Designing a nanobody against a DUF4258 domain

How can a protein grip a surface where greasy side chains lie among charged ones? Burying the former is favorable, but stripping water from the latter is costly unless they find partners. Our target, a DUF4258 domain-containing protein from Actinomycetes, poses this problem across its strands and helices.

Target sequence: MVMDSYLFVEKTYENLATSGIPPLAVTDVLYSTPTVRRHFGSSLQVAGQDRDGAWLAVALVEDDDDDTYTVTGARHLDDDEIDAITRIIEKEER

Starting nanobody: QVQLVESGGGSVQAGGSLRLSCAASGSLSSSYAKAWFRQAPGKGREGVAVIFRGTSYGDAVKGRFTISQDNAKNTLYLQMNSLKPEDTAMYYCAALLLWFEVPLEDLRDGMDYWGQGTQVTVSS

Predicted structure:
Amino acid sequence: MVMDSYLFVEKTYENLATSGIPPLAVTDVLYSTPTVRRHFGSSLQVAGQDRDGAWLAVALVEDDDDDTYTVTGARHLDDDEIDAITRIIEKEER
Amino acid sequence: QVQLVESGGGSVQAGGSLRLSCAASGSLSSSYAKAWFRQAPGKGREGVAVIFRGTSYGDAVKGRFTISQDNAKNTLYLQMNSLKPEDTAMYYCAALLLWFEVPLEDLRDGMDYWGQGTQVTVSS
């Protein structure tokens, strides 16, 4: 089912603390549905909701290993971003 | 649903200038990366310029082209100065919902919306 592995390193926890985002919320987003995923070279961005319904975006960088990503940070979406991602989700769902 | 429509293309002598416009039918939030791409005959599509928080340009156009936007008009612009024959191409505007910055060269495959293109032809 899920093909990706996600790593949380010390810098991840530091960055999440700065953003005020608990690591569990990031895990929620990474394994939730629906999500929007964007691959750019070795970078991955994933946006979705945590278990409380809050919208987050997560930044990741690909390890040299296949399908392994280190979480580099996360942030909350604002209202305009939530509206935009909802439209993208509807478009991708057809 | 957002539609993008380019205009302002045409023919111009080398050394001349053109200004391309891209009108959006719906509001694009600041979260959208907005970009110009181009495709010359027999070549792949390449990134020209992107605006997302800051601006970035392809090496071939740095110092000659300027990307800008007018949020009140939902319009993206590309000012093209000191045009060269190698700038001859179909120019496309595009938009991508994005949450963190990405290098211009990496954006091509992820665009959420594309315009139909406008032709720019630069003669010697």

Every structure and outcome here is computed, and none is measured. Numbering runs sequentially along each chain, not by an antibody scheme. Each step makes substitutions in the template, the best binder so far.

Problem: The binder's Tyr32, in CDR1, touches target Ala84. Its Phe100, in CDR3, lies against target Gln45, Ala57, Val58, Ala59 and Arg75. Is the interaction likely to be reinforced by Y32W+F100T?

Solution: No, likely undermined severely. No reliable bound structure emerges, and the template stays. Threonine may be too small and polar for that strand surface, though tryptophan could share the blame.

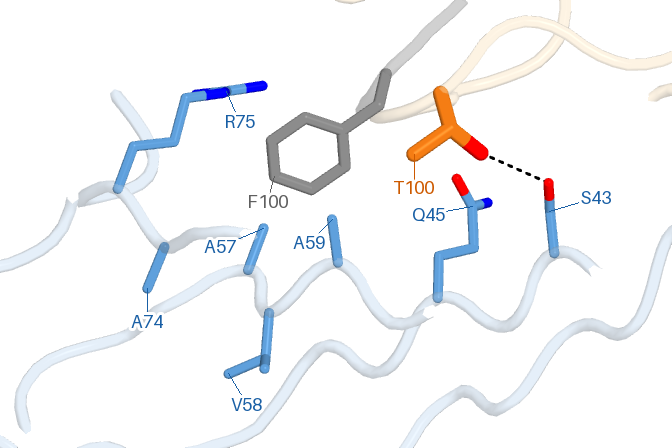
F100T, with the old side chain gray, the new one orange, and target residues including Gln45, Ala57 and Ala59 blue. Dashes in these pictures mark polar contacts in a single prediction; a bond that most other predictions lack is treated as absent in the text.

Problem: Binder Trp99 spreads over target Val36, Arg38, Gln45, Ala47, Ala57, Leu77 and Ile85, while Gly110 grazes Arg38. Does W99L+G110N outperform the template at binding?

Solution: Yes, it is predicted to, and it becomes the template. Leu99 packs only against Ala57 but keeps the backbone hydrogen bonds to target Gln45 and Arg75. Asn110 meets target Arg38 and Phe40 and hydrogen-bonds to the His39 backbone, which may outweigh the lost packing.

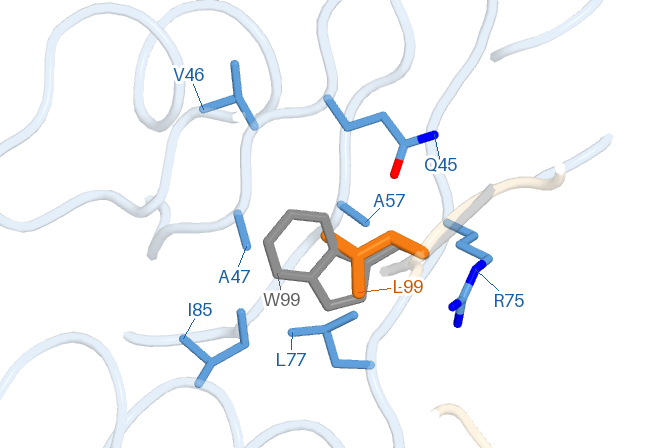
W99L beside target Gln45, Ala57 and Arg75.

Problem: Binder Leu99 rests on target Ala57, and Val102 on target Phe40. Does L99E+V102T disrupt association?

Solution: Yes, predicted association is badly disrupted, leaving no trustworthy complex. Burying a carboxylate against a largely nonpolar patch is a plausible cause.

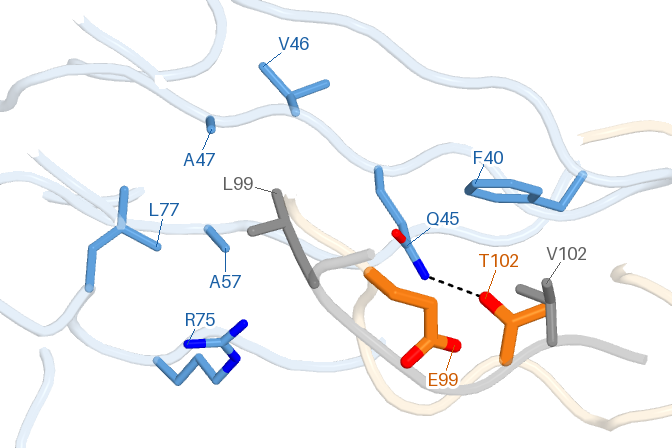
L99E+V102T near target Phe40, Ala47 and Ala57.

Problem: Binder Leu96 touches target Phe40, and Phe100 covers the target strand from Ala57 to Ala59. Is binding better after L96Y+F100L, or not?

Solution: Not better: it is predicted to be far worse. With no dependable structure, we can only suspect that leucine underfills the site or that tyrosine crowds Phe40.

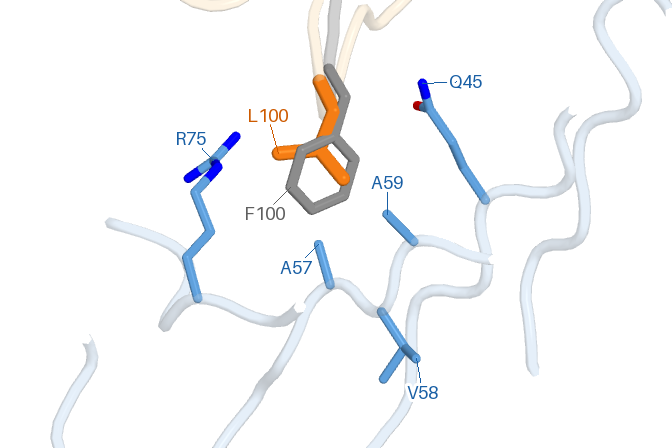
F100L with target Ala57, Val58 and Ala59.

Problem: Binder Leu99 contacts target Ala57, and Leu107 target Phe40. In short, what is the expected effect of L99D+L107W?

Solution: It is expected to diminish binding greatly, and the binder cannot be placed with confidence. As with glutamate, an acid at 99 may be costly to bury, although the bulky tryptophan clouds the comparison.

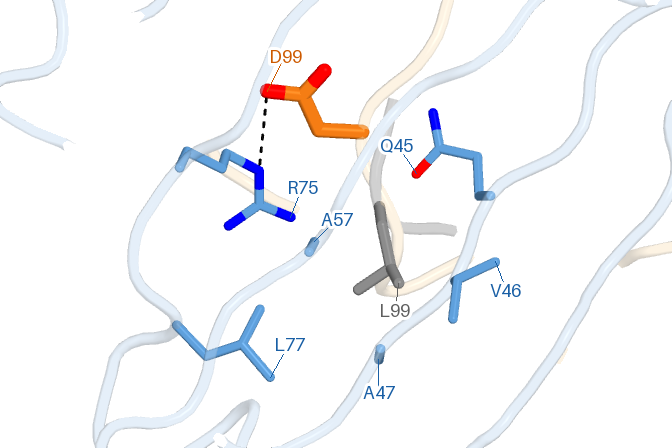
L99D near target Ala47, Ala57 and Leu77.

Problem: Binder Ser31 hydrogen-bonds to target Glu81, and Leu98 leans on target Phe40. What verdict describes the predicted binding consequence of S31Y+L98G?

Solution: Decline. Tyr31 hydrogen-bonds to target Asp78, but Gly98 leaves Phe40, and binder Leu99 and Phe100 lose their backbone bonds to target Gln45. Flexible glycine may loosen the loop.

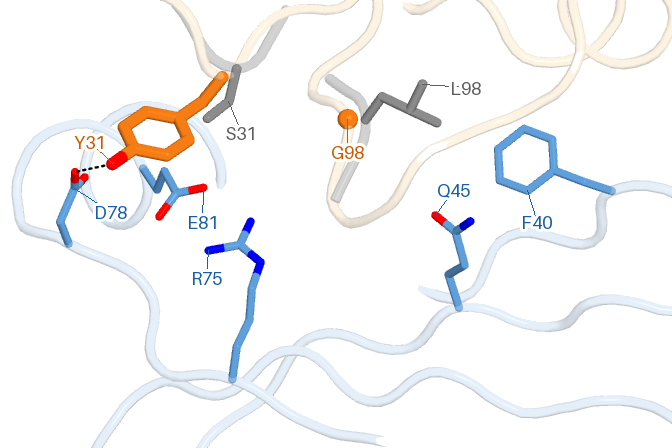
S31Y+L98G with target Phe40, Asp78 and Glu81.

Problem: Binder Tyr32 sits against target Ala84, and Val102 against target Phe40. Is Y32L+V102Y likely to reinforce the interaction?

Solution: No, it likely undermines it. Tyr102 hydrogen-bonds to the Phe40 backbone and reaches target Ser43, but Leu32 makes no lasting contact, binder Leu97 leaves Ala84, and Ser31 loses its bond to target Glu81. Losses along the helix seem to outweigh the gains.

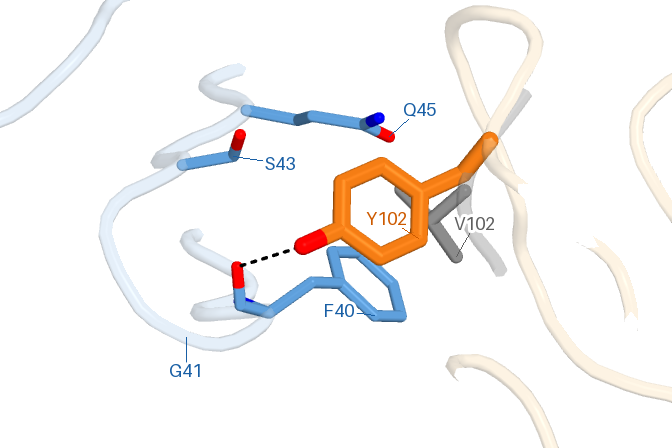
V102Y beside target Phe40, Gly41 and Ser43.

Problem: Binder Leu107 touches target Phe40, and Asp112 forms a salt bridge with target Arg38. Does L107I+D112S outperform the template?

Solution: No, it underperforms in predicted binding. Ile107 only skims Phe40, and neutral Ser112 finds no steady partner. Either the poorer packing or the missing charge pair could be responsible.

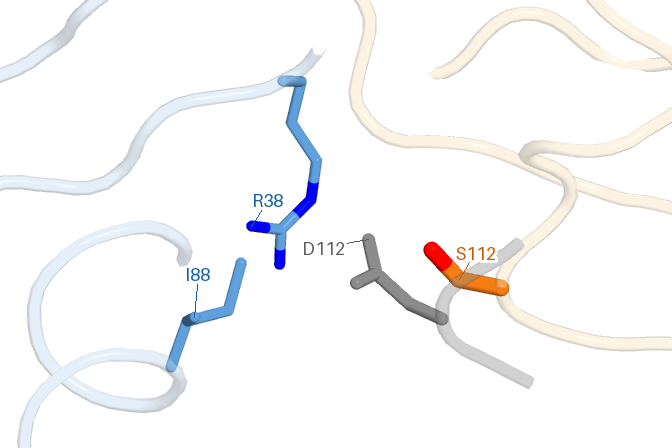
D112S with target Arg38 and Ile88.

Problem: Binder Leu98 and Asn110 both contact target Phe40, and Asn110 also bonds to the target's His39 backbone. Does L98K+N110E disrupt association?

Solution: Yes, modelled association weakens. Glu110 keeps the His39 bond, but Lys98 gives up Phe40, and neighboring Leu99 loses its backbone bond to target Gln45. This echoes Gly98 and casts suspicion on the lysine.

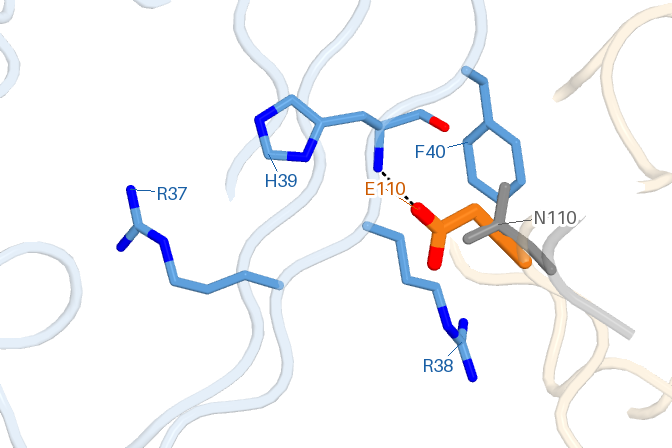
N110E beside target Arg38, His39 and Phe40.

Problem: Binder Asp106 lies against target Phe40, while Asn110 spans target Arg38 to Phe40. Is binding better after D106S+N110G?

Solution: No, it is predicted to be worse. Ser106 still touches Phe40, but Gly110 loses the His39 hydrogen bond and most of the packing. That supports, without proving, a role for asparagine in the earlier gain.

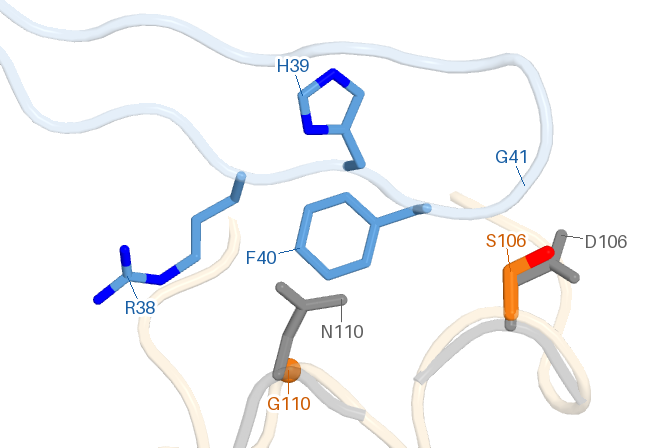
D106S+N110G near target Arg38, His39 and Phe40.

Problem: Binder Leu96 and Asp106 each touch target Phe40. Briefly, what effect should we expect from L96M+D106E?

Solution: Essentially no effect on binding is expected, so the template stays. Both keep Phe40, Met96 reaches target Arg38, and Glu106 hydrogen-bonds to the target's Gly41 backbone. Ordering these more flexible side chains may cost what the new contacts earn.

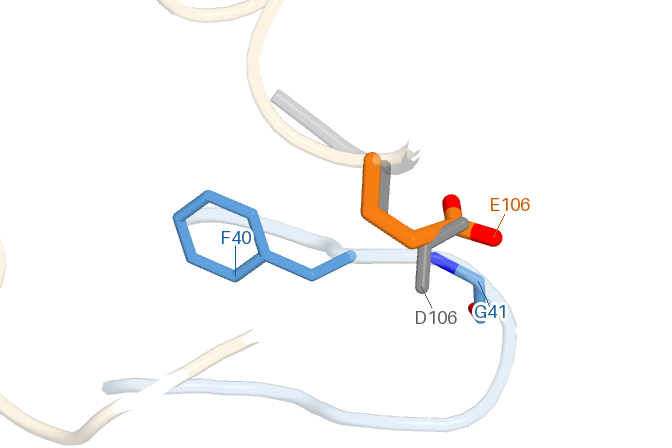
D106E beside target Phe40 and Gly41.

Problem: Binder Ser29 brushes target Asp80, and Phe100 covers target Ala57 to Ala59. What is the predicted binding consequence of S29T+F100L?

Solution: Decline, and a steep one. Thr29 settles against Asp80, but Leu100 loses target Ala57 and Val58. Hydrophobicity alone apparently cannot replace the reach of the flat ring.

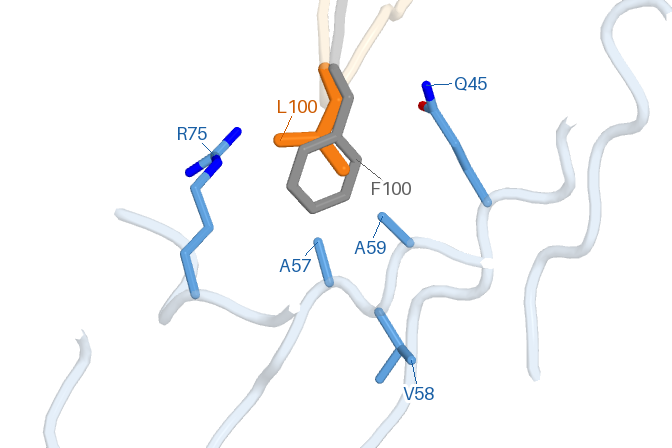
F100L among target Gln45, Ala57, Val58 and Arg75.

Problem: Binder Phe100 occupies that same strand patch, and Asp112 pairs with target Arg38. Is the interaction likely to be reinforced by F100V+D112N?

Solution: No, likely undermined by a wide margin, with no credible bound arrangement. Valine is shorter still than leucine, and asparagine cannot form a salt bridge, so both may contribute.

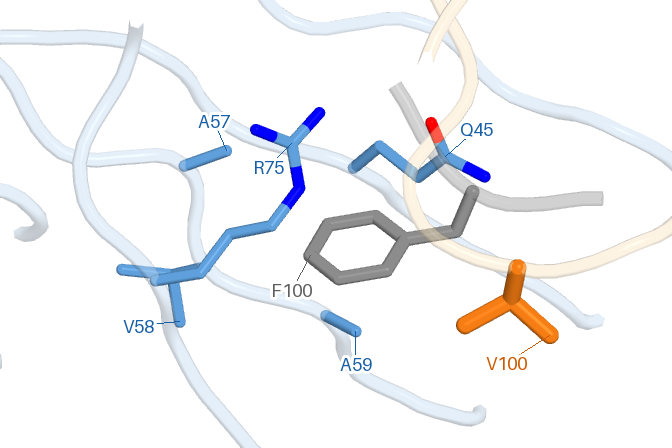
F100V with target Ala57, Val58 and Ala59.

Problem: Binder Ser29 scarcely reaches target Asp80, while Leu98 rests on target Phe40. Does S29A+L98F outperform the template at binding?

Solution: No, it is predicted to underperform. Ala29 remains marginal, Phe98 misses Phe40, and binder Leu99 again loses its bond to target Gln45. Leucine's shape at 98 may help position the adjacent backbone.

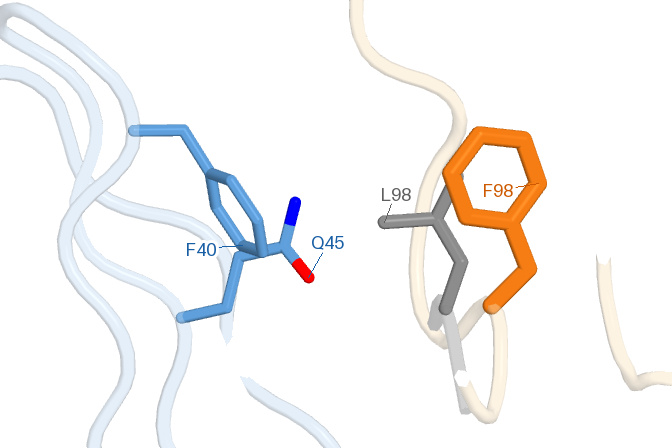
L98F near target Phe40 and Gln45.

Problem: Binder Ser29 lies at the fringe of target Asp80, and Met111, in CDR3, has no stable target contact. Does S29T+M111I disrupt association?

Solution: No, predicted association is promoted, and this becomes the template. Thr29 packs against Asp80, Ile111 stays off the target, and binder Ser31 loses its hydrogen bond to target Glu81. Threonine's extra methyl may help, or isoleucine may steady the loop; the contacts do not settle it.

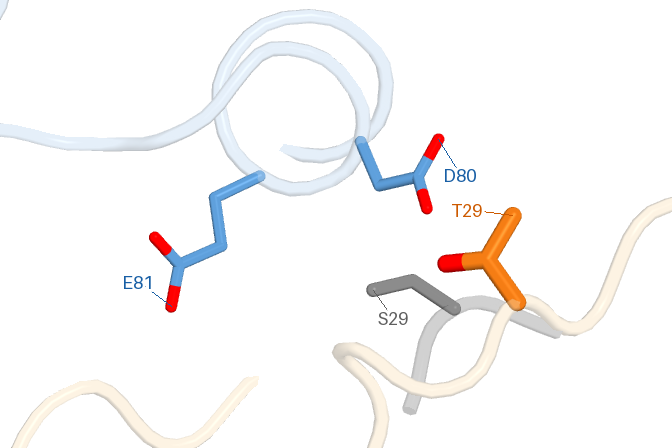
S29T beside target Asp80 and Glu81.

Problem: Binder Leu99 and Phe100 share target Ala57, with the ring extending over Val58 and Ala59. Is binding better after L99F+F100H, or not?

Solution: It is computed to be worse. Phe99 adds target Ala47 and Leu77, but His100 loses Ala57 and Val58, as leucine does. A smaller, more polar ring seems a poor match for this patch.

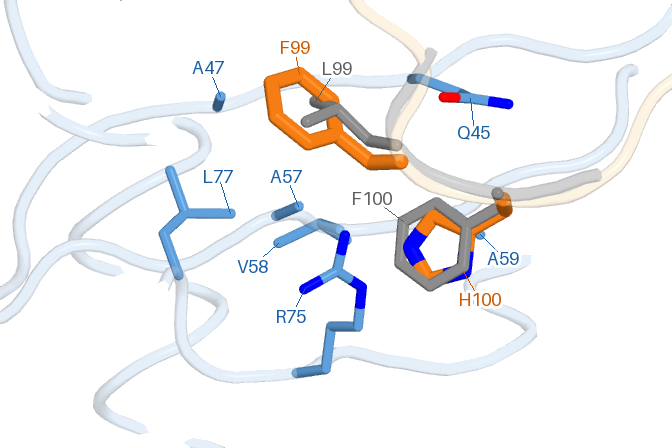
L99F+F100H with target Ala47, Ala57, Val58 and Leu77.

Problem: Binder Leu97 nestles against the target helix at Ala84, Ile85 and Ile88, and Leu98 touches target Phe40. In brief, what is the expected effect of L97R+L98F?

Solution: It is expected to diminish binding sharply. Phe98 keeps Phe40 this time, but Arg97 retains only Ile88 on the helix, and binder Tyr32 loses Ala84. A charged group probably suits this nonpolar face badly.

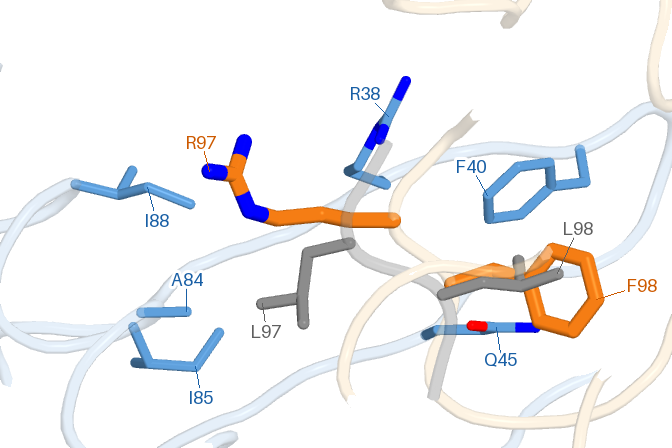
L97R+L98F with target Phe40, Ala84, Ile85 and Ile88.

The best design overall carries S29T+W99L+G110N+M111I. It is predicted to bind better than the starting nanobody, and its interface is modelled with confidence.

Final sequence: QVQLVESGGGSVQAGGSLRLSCAASGSLTSSYAKAWFRQAPGKGREGVAVIFRGTSYGDAVKGRFTISQDNAKNTLYLQMNSLKPEDTAMYYCAALLLLFEVPLEDLRDNIDYWGQGTQVTVSS

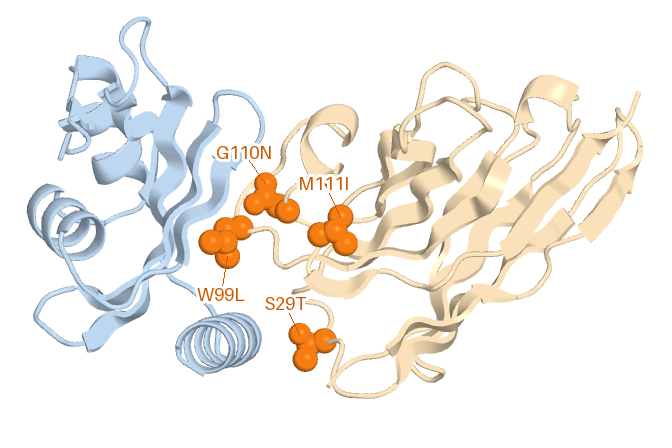
The final complex, with the target pale blue, the binder pale orange, and side chains that differ from the start as orange spheres.

What, then, does this target want? Substitutions come in pairs here, so preferences at single positions are inferences. The predictions favor a hydrophobic CDR3 core: Leu97 on the target helix, Leu98 on target Phe40, an uncharged residue such as leucine at 99, and above all Phe100 across target Ala57 to Ala59, with the backbone bonds to target Gln45 and Arg75 intact.

Around that core, they favor binder Asn110 bonding to the target's His39 backbone, Asp112 pairing with target Arg38, Val102 and Leu107 against target Phe40, and Tyr32 and perhaps Thr29 on the helix. Binder positions 96 and 106 tolerate conservative changes. The predictions argue against acids at 99, positive charge at 97 or 98, smaller side chains at 100, and new peripheral hydrogen bonds bought at the price of existing packing.